User: A phenylalanine at the very end of the chain marks one edge of this site on a Gluconobacter endonuclease. How does this 93-residue minibinder meet it?

Target: MAARLLEERGLTILARRLRTPYGELDLLATDSEWLIAVEVKQRRSLRESASCLTVRQSRRLMEAFEYILLTKPEWNRPNTRFDLIVVDLSGQARRIQDALRQF

Starting binder: QKFHTEDADTAKVEKQAKKLLIKHYPEIKDEIEKRLRVNGSDGDEDGLGVFFANVLYGDKLLNTFIFADAKNKVAKIEAYTEDGKIGELINDQ

Backbone model:
Amino acid sequence: MAARLLEERGLTILARRLRTPYGELDLLATDSEWLIAVEVKQRRSLRESASCLTVRQSRRLMEAFEYILLTKPEWNRPNTRFDLIVVDLSGQARRIQDALRQF
Amino acid sequence: QKFHTEDADTAKVEKQAKKLLIKHYPEIKDEIEKRLRVNGSDGDEDGLGVFFANVLYGDKLLNTFIFADAKNKVAKIEAYTEDGKIGELINDQ
Repeated sequence: MAARLLEERGLTILARRLRTPYGELDLLATDSEWLIAVEVKQRRSLRESASCLTVRQSRRLMEAFEYILLTKPEWNRPNTRFDLIVVDLSGQARRIQDALRQF
Repeated sequence: QKFHTEDADTAKVEKQAKKLLIKHYPEIKDEIEKRLRVNGSDGDEDGLGVFFANVLYGDKLLNTFIFADAKNKVAKIEAYTEDGKIGELINDQ
């Protein structure tokens, strides 16, 4: 469901459950301009999942993404972003662009 | 058709959100002014577009949902930390 939302928005999935020394990235997606890491959360609502974002989780996820940027230069794009996708109880997926960033 | 804000011009919303957040959280004014960035989403609520922003609040994130009308006038902000909702800020301007 999360991957389908990205594909419907014109993105290609490069990787799923991508392991790094800093943890796992749920999805990595791309088009000609963007390389986008995605964290997927299953919660009742968009507000419930985004309200659970913490400094610690954001740092871990950003370290994992940075590792990929340094070690997979063939995936580089002019722009990078780290999004949140929430899948609710009905299976509906919603996206917050750029929800995770360095603090 | 869904009302979403992913392609919206966020500058007007961001300026309003900073003012409202600083009014209610003056102790982090500098952090809000320097670091707050408003992002669109594909969410909507009661005919309002939903934007998202976060900023440091001590050692925690202040996660905010910013609700705006179709002209990008902010109606309210809901503020959360990892411990739960800590505010609902009404823009009555």

Model: The structures are computed, as is the direction of every change in binding, and no measurement confirms them. The binder's strands cover that residue, Phe103, along with target Ala50, Leu53 and Ile96, while a binder loop runs beside target Arg94 to Gln97. Each trial is compared with the baseline, the best design so far.

User: Binder Ser41 rests on target Ile96, while Asp42 forms a salt bridge with target Arg9 and hydrogen bonds with Arg94 and Arg95. What do S41V and D42P do?

Model: They are predicted to destabilize the complex greatly, leaving no reliable pose. Proline lacks aspartate's charge and backbone NH, and valine restricts the loop further, so either could contribute.

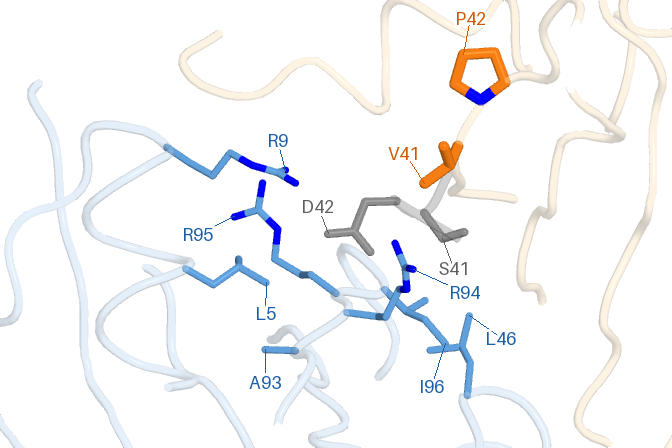
S41V and D42P laid onto the earlier pose, with old side chains gray, new ones orange and target residues, including Arg9, Arg94, Arg95 and Ile96, blue. In every panel, a dashed line is a polar contact in that particular model; the discussion ignores those that don't recur across predictions.

User: What if D42P comes with T5E, at a binder threonine with no steady target contact?

Model: The pair is predicted to be neutral, and the baseline stays. Neither new residue holds a contact. Asp42 therefore seems dispensable, which casts suspicion on valine in the previous combination.

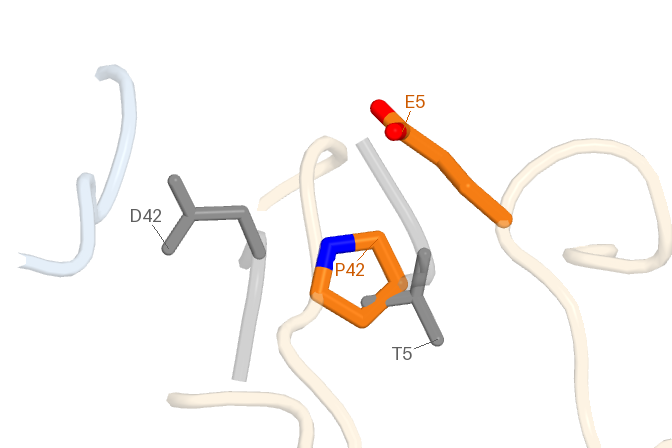
T5E and D42P, with the old binder laid onto the new pose.

User: And D42P with G40Y? Binder Gly40 makes a backbone hydrogen bond with target Gln97.

Model: This is predicted to be beneficial and becomes the baseline. Tyr40 only grazes target Gln97, while Pro42 lies against target Arg9, and both Pro42 and Ser41 hydrogen-bond to target Arg94. The gain may come from a reshaped loop, since the tyrosine touches so little.

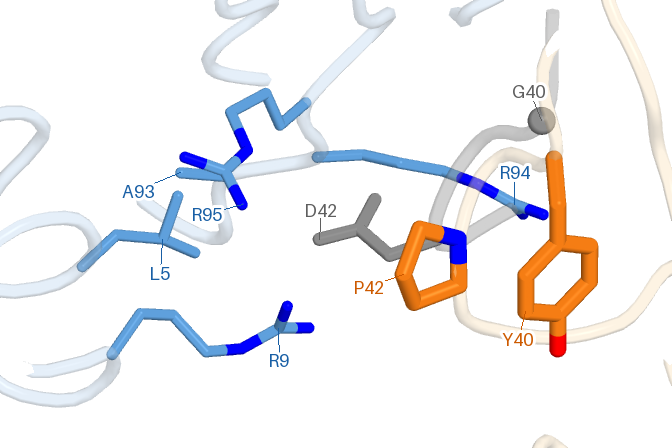
G40Y and D42P near target Arg9, Arg94 and Arg95.

User: Binder Arg35 hydrogen-bonds to target Arg101 and Gln102, and Tyr80 leans on target Arg47 and Ala50. How do R35V and Y80W fare?

Model: They are predicted to be harmful. Val35 has no lasting contact, Trp80 meets target Arg47 and Ser51, and binder Phe52 loses target Leu53. Lost hydrogen bonds or the larger ring could be responsible.

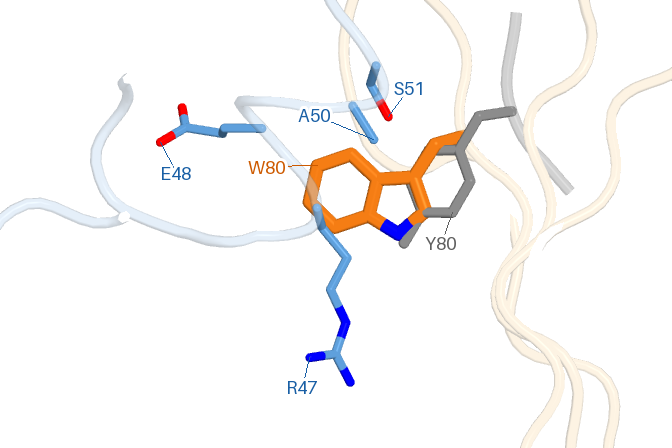
Y80W beside target Arg47, Ala50 and Ser51.

User: What about T5E alone, with binder Thr5 still making no steady contact?

Model: It is predicted to be neutral and is not kept. Glu5 gains a salt bridge with target Arg9, but such pairs often add little, perhaps because water already satisfies both charges.

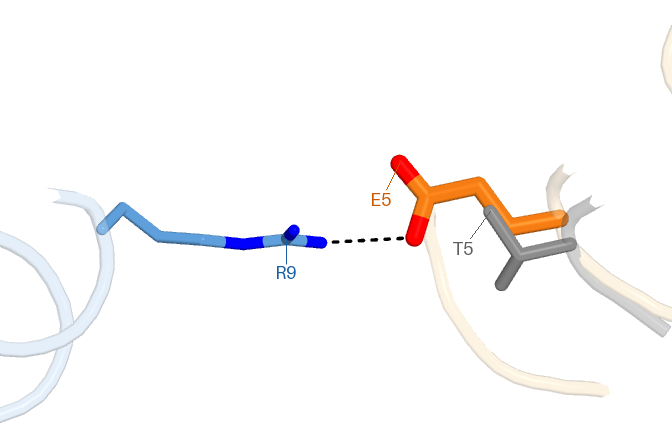
T5E beside target Arg9.

User: Binder Phe52 sits against target Leu53, Ile96 and Ala99, and Gly84 brushes target Ser51. What follows from F52V with G84L?

Model: The pair is predicted to be strongly deleterious, and no dependable pose emerges. Valine probably cannot fill the ring's hydrophobic space, although replacing a loop glycine may also strain the binder.

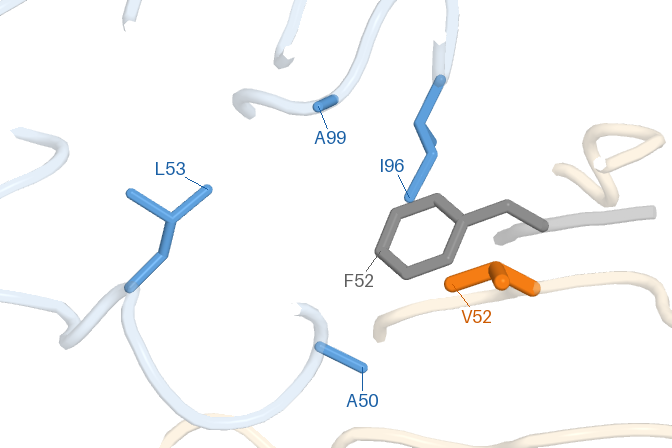
F52V among target Ala50, Leu53, Ile96 and Ala99.

User: How about E78N and E82S? Binder Glu78 forms a salt bridge with target Arg47, and Glu82 touches target Thr54.

Model: They are predicted to destabilize the complex severely. Asn78 loses target Arg47, as does binder Phe67, and Ser82 scarcely reaches target Ser51 and Thr54. Glu78 may hold the arginine in place for its neighbours, though this trial does not separate the substitutions.

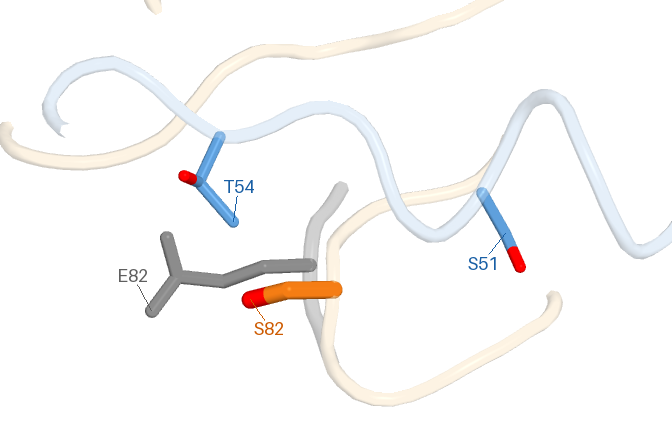
E82S near target Ser51 and Thr54.

User: Binder Leu56 contacts target Phe103. What if L56M accompanies F52Y, at the ring facing target Leu53, Ile96 and Ala99?

Model: That is predicted to be deleterious. Met56 keeps target Phe103 and adds Val55, but binder Tyr52 and Asn63 both lose target Leu53. The added hydroxyl may fit this nonpolar patch poorly, though methionine could share the blame.

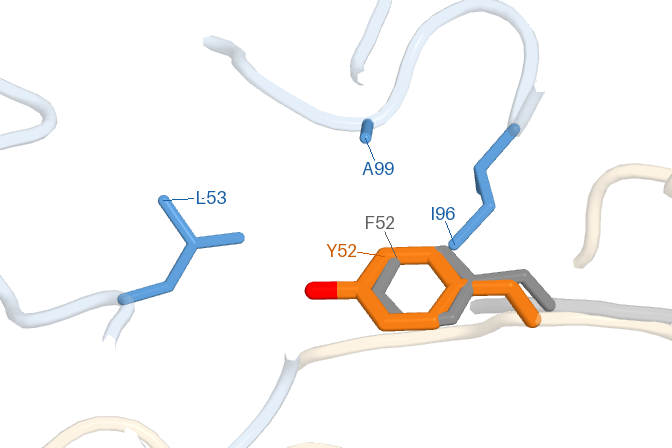
F52Y among target Leu53, Ile96 and Ala99.

User: What of R35K with S41I? Binder Arg35 bonds to target Gln102 and the like-charged Arg101, and Ser41 to target Arg94 and Arg95.

Model: Together they are predicted to stabilize the complex, and both are carried forward. Lys35 hardly meets target Arg101, while Ile41 nestles against target Leu46, Arg94 and Ile96. Nonpolar burial plausibly outweighs serine's hydrogen bonds, and reduced charge repulsion may help.

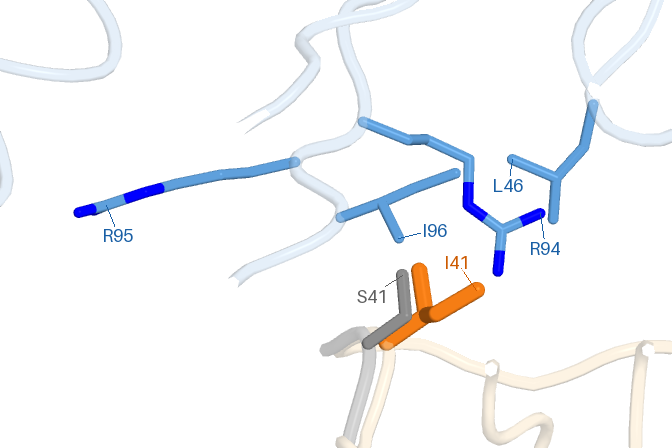
S41I beside target Leu46, Arg94 and Ile96.

User: Binder Asn63 hydrogen-bonds to the backbone of target Ala50 and Leu53. What does N63I do?

Model: It is predicted to be harmful. Isoleucine touches both residues, but its side chain cannot hydrogen-bond, so it probably covers polar backbone groups without satisfying them.

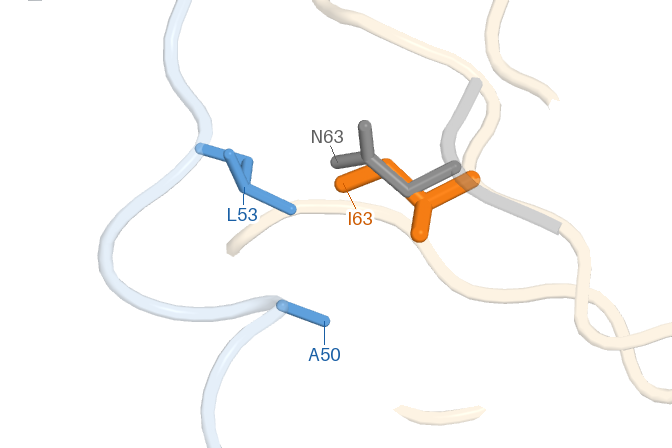
N63I beside target Ala50 and Leu53.

User: And N39H with L56F, where binder Asn39 bonds to the backbone of target Gln97 and Leu56 meets target Phe103?

Model: These are predicted to be very harmful, with no trustworthy pose. Either ring might crowd its site, but there are no new contacts to say which.

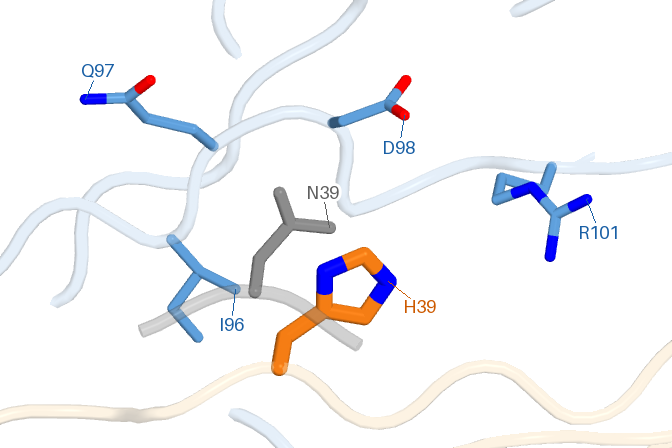
N39H near target Gln97, Asp98 and Arg101.

User: Binder Arg37 pairs with target Asp98 and touches Arg101, while Phe65 covers target Leu46, Arg47 and Ala50. What happens with R37H and F65D?

Model: They are predicted to destabilize the complex greatly, and the binder's placement becomes uncertain. Putting a charge against a largely nonpolar helix surface is probably costly, as may be giving up the salt bridge.

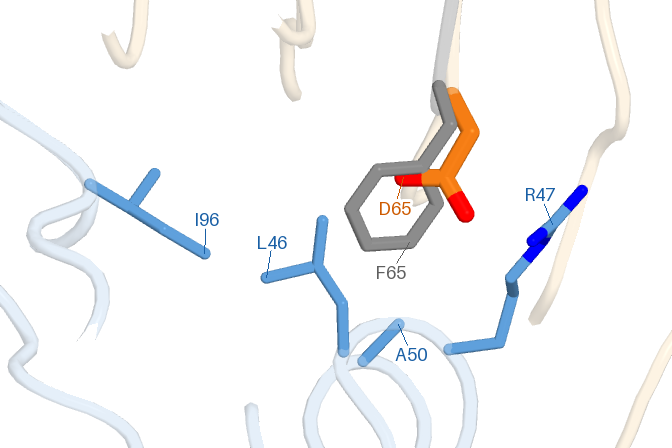
F65D laid onto the earlier pose, near target Leu46, Arg47, Ala50 and Ile96.

User: Binder Asp59 just skims target Val55. How does D59Q compare?

Model: It is predicted to be harmless but no improvement, so the baseline stands. Gln59 skims the same residue, suggesting that charge matters little at this edge.

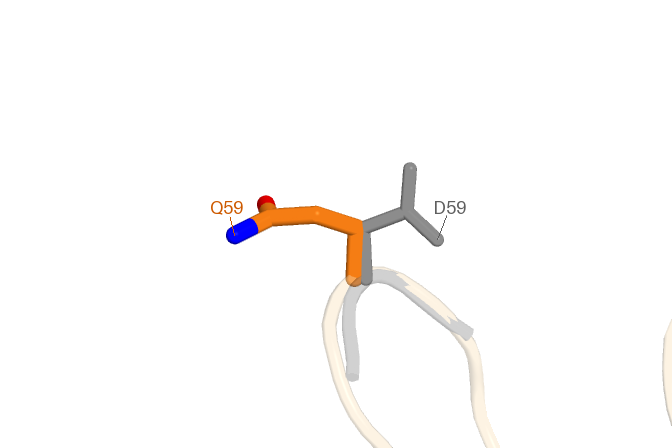
D59Q, with no target residue close enough to be drawn.

User: What about G43W and L61W? Binder Gly43 grazes target Arg94, and Leu61 contacts target Leu53, Thr54, Val55 and Phe103.

Model: The pair is predicted to be neutral and is not adopted. Trp43 lies on target Leu46 and Arg94. Trp61 gives up target Leu53, reaches Arg101 and hydrogen-bonds to Thr54 and Ser58. Losses elsewhere may cancel the gains: binder Ile41 and Glu45 let go of target Arg94, and binder Asn54 loses a bond to target Arg101.

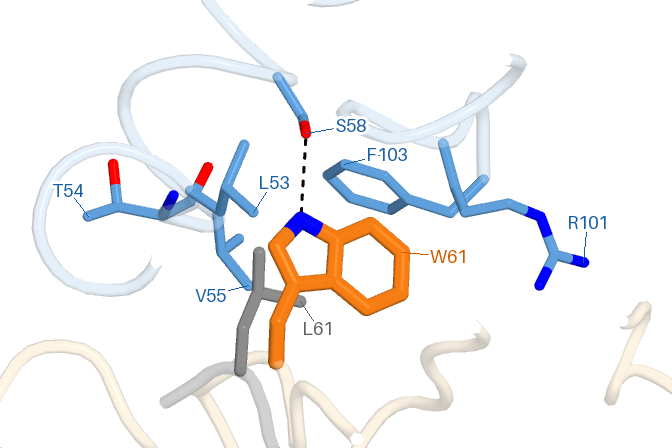
L61W among target Thr54, Val55, Ser58, Arg101 and Phe103.

User: What does F65P do, replacing the binder's ring on target Leu46, Arg47 and Ala50?

Model: It is predicted to be severely deleterious, yielding no credible pose. Proline removes both the aromatic surface and a backbone NH within a strand, so packing and the sheet itself may suffer.

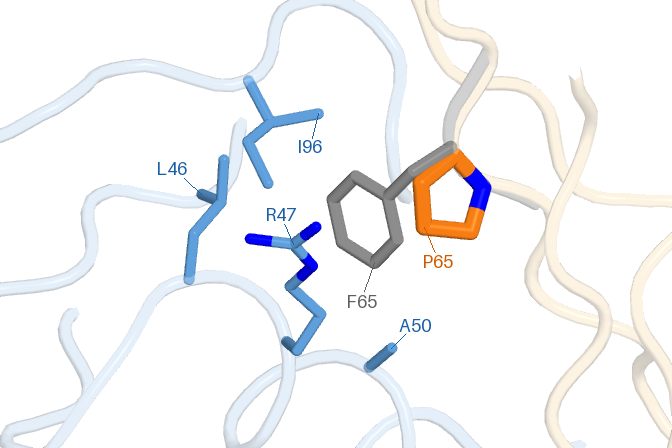
F65P laid onto the earlier pose, near target Leu46, Arg47 and Ala50.

User: And N63M, at the binder asparagine bonded to the backbone of target Ala50 and Leu53?

Model: It is predicted to destabilize the complex greatly, and no pose is convincing. With isoleucine also unfavourable, this position seems to need a compact hydrogen-bonding side chain.

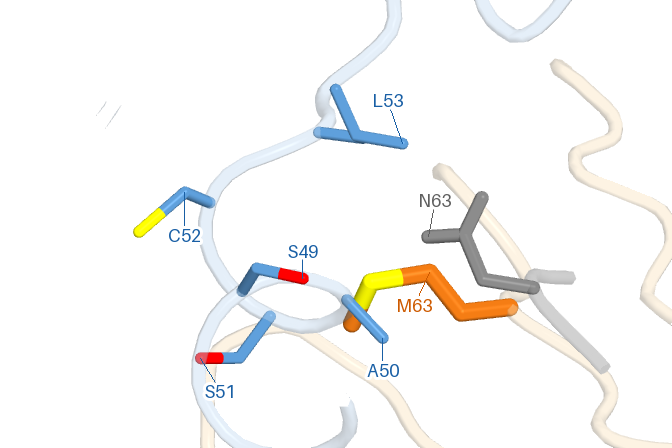
N63M laid onto the earlier pose, near target Ala50 and Leu53.

User: Binder Ile41 touches target Leu46, Arg94 and Ile96. What does I41S show?

Model: It is predicted to be deleterious. Serine regains hydrogen bonds to target Arg94 and Arg95 but gives up the packing. Because binder Lys35 stays, this isolates position 41 and suggests that nonpolar contact is worth more here.

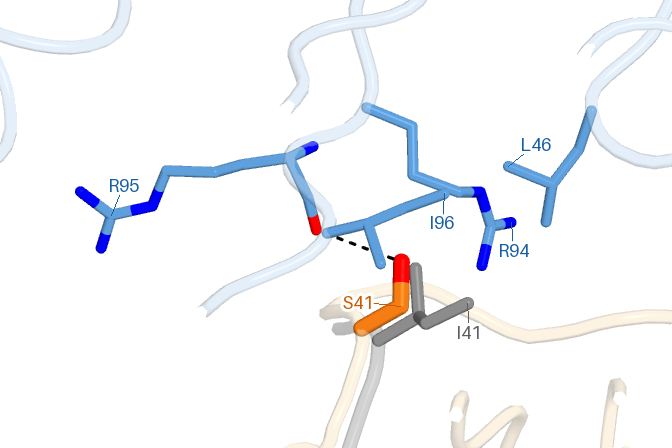
I41S beside target Leu46, Arg94, Arg95 and Ile96.

User: How about I41V, starting from those same isoleucine contacts?

Model: It is predicted to be helpful and becomes the baseline. Val41 keeps target Arg94 and Ile96 but not Leu46. Binder Pro42 regains its backbone bond to target Arg94, and binder Phe65 reaches target Ile96. Serine allows those gains too, so valine may combine room for its neighbours with packing of its own. The first trial also has Val41 and Pro42, but lacks Tyr40 and Lys35, so valine's value appears to depend on its surroundings.

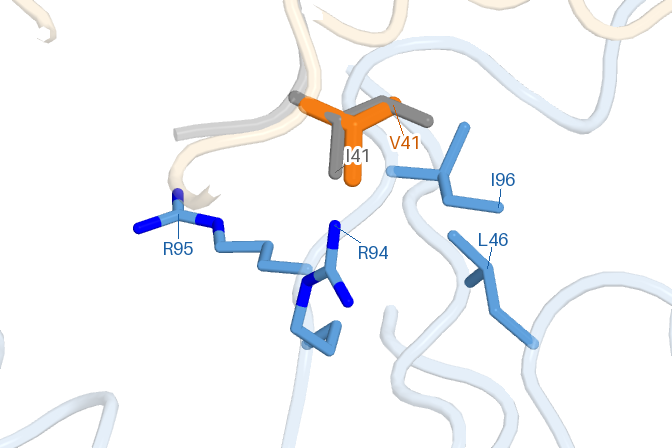
I41V beside target Leu46, Arg94, Arg95 and Ile96.

User: Binder Lys35 and Gly43 lightly touch target Arg101 and Arg94, respectively. What comes of K35Q and G43D?

Model: They are predicted to be harmful. The Gln35 backbone bonds to target Arg101, and Asp43 forms a salt bridge with target Arg94. However, binder Pro42 and Glu45 lose their bonds to Arg94, and Phe65 loses target Ile96. The new acid may compete for an arginine that is already engaged.

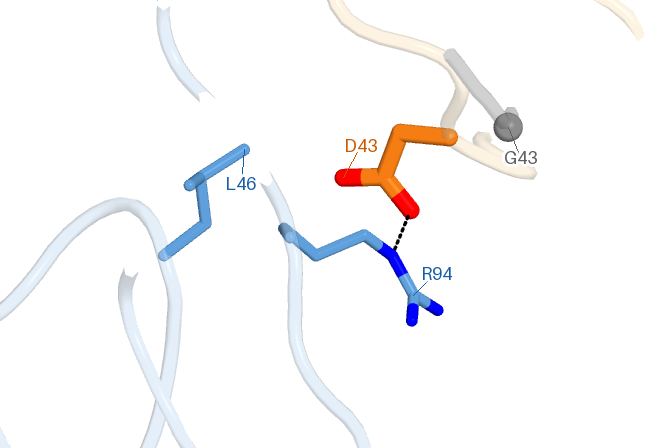
G43D near target Leu46 and Arg94.

User: Which design ranks highest overall?

Model: The one carrying R35K, G40Y, S41V and D42P, which together are predicted to stabilize the complex greatly relative to the start.

Its sequence: QKFHTEDADTAKVEKQAKKLLIKHYPEIKDEIEKKLRVNYVPGDEDGLGVFFANVLYGDKLLNTFIFADAKNKVAKIEAYTEDGKIGELINDQ

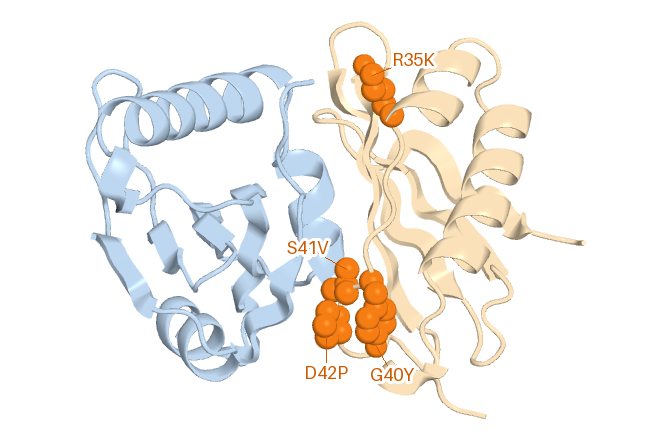
The whole final complex, with the target pale blue, the binder pale orange and side chains that differ from the start as orange spheres.

User: What does this target want from a binder?

Model: The predictions favor a nonpolar centre, with binder Phe52 on target Leu53, Ile96 and Ala99, binder Phe65 on the target helix around Ala50, and binder Leu56 and Leu61 on target Phe103. They also favor asparagine at binder position 63, bonded to the target backbone as binder Asn39 and Asn54 are. Around these, binder Glu45 and Glu78 pair with target Arg47, Glu45 also with target Arg94, and binder Arg37 with target Asp98, though none of these charges is varied alone.

In the binder loop, the preference is for a small nonpolar valine at 41, in the company of Tyr40, Pro42 and Lys35. The predictions argue against hydrophobic replacements at 63 and proline at 65. Less directly, from paired substitutions, they disfavor a charge at 65, a smaller or more polar residue at 52, and removing the acids at 78 and 82. Extra salt bridges or bulk bring no predicted gain where they displace existing contacts.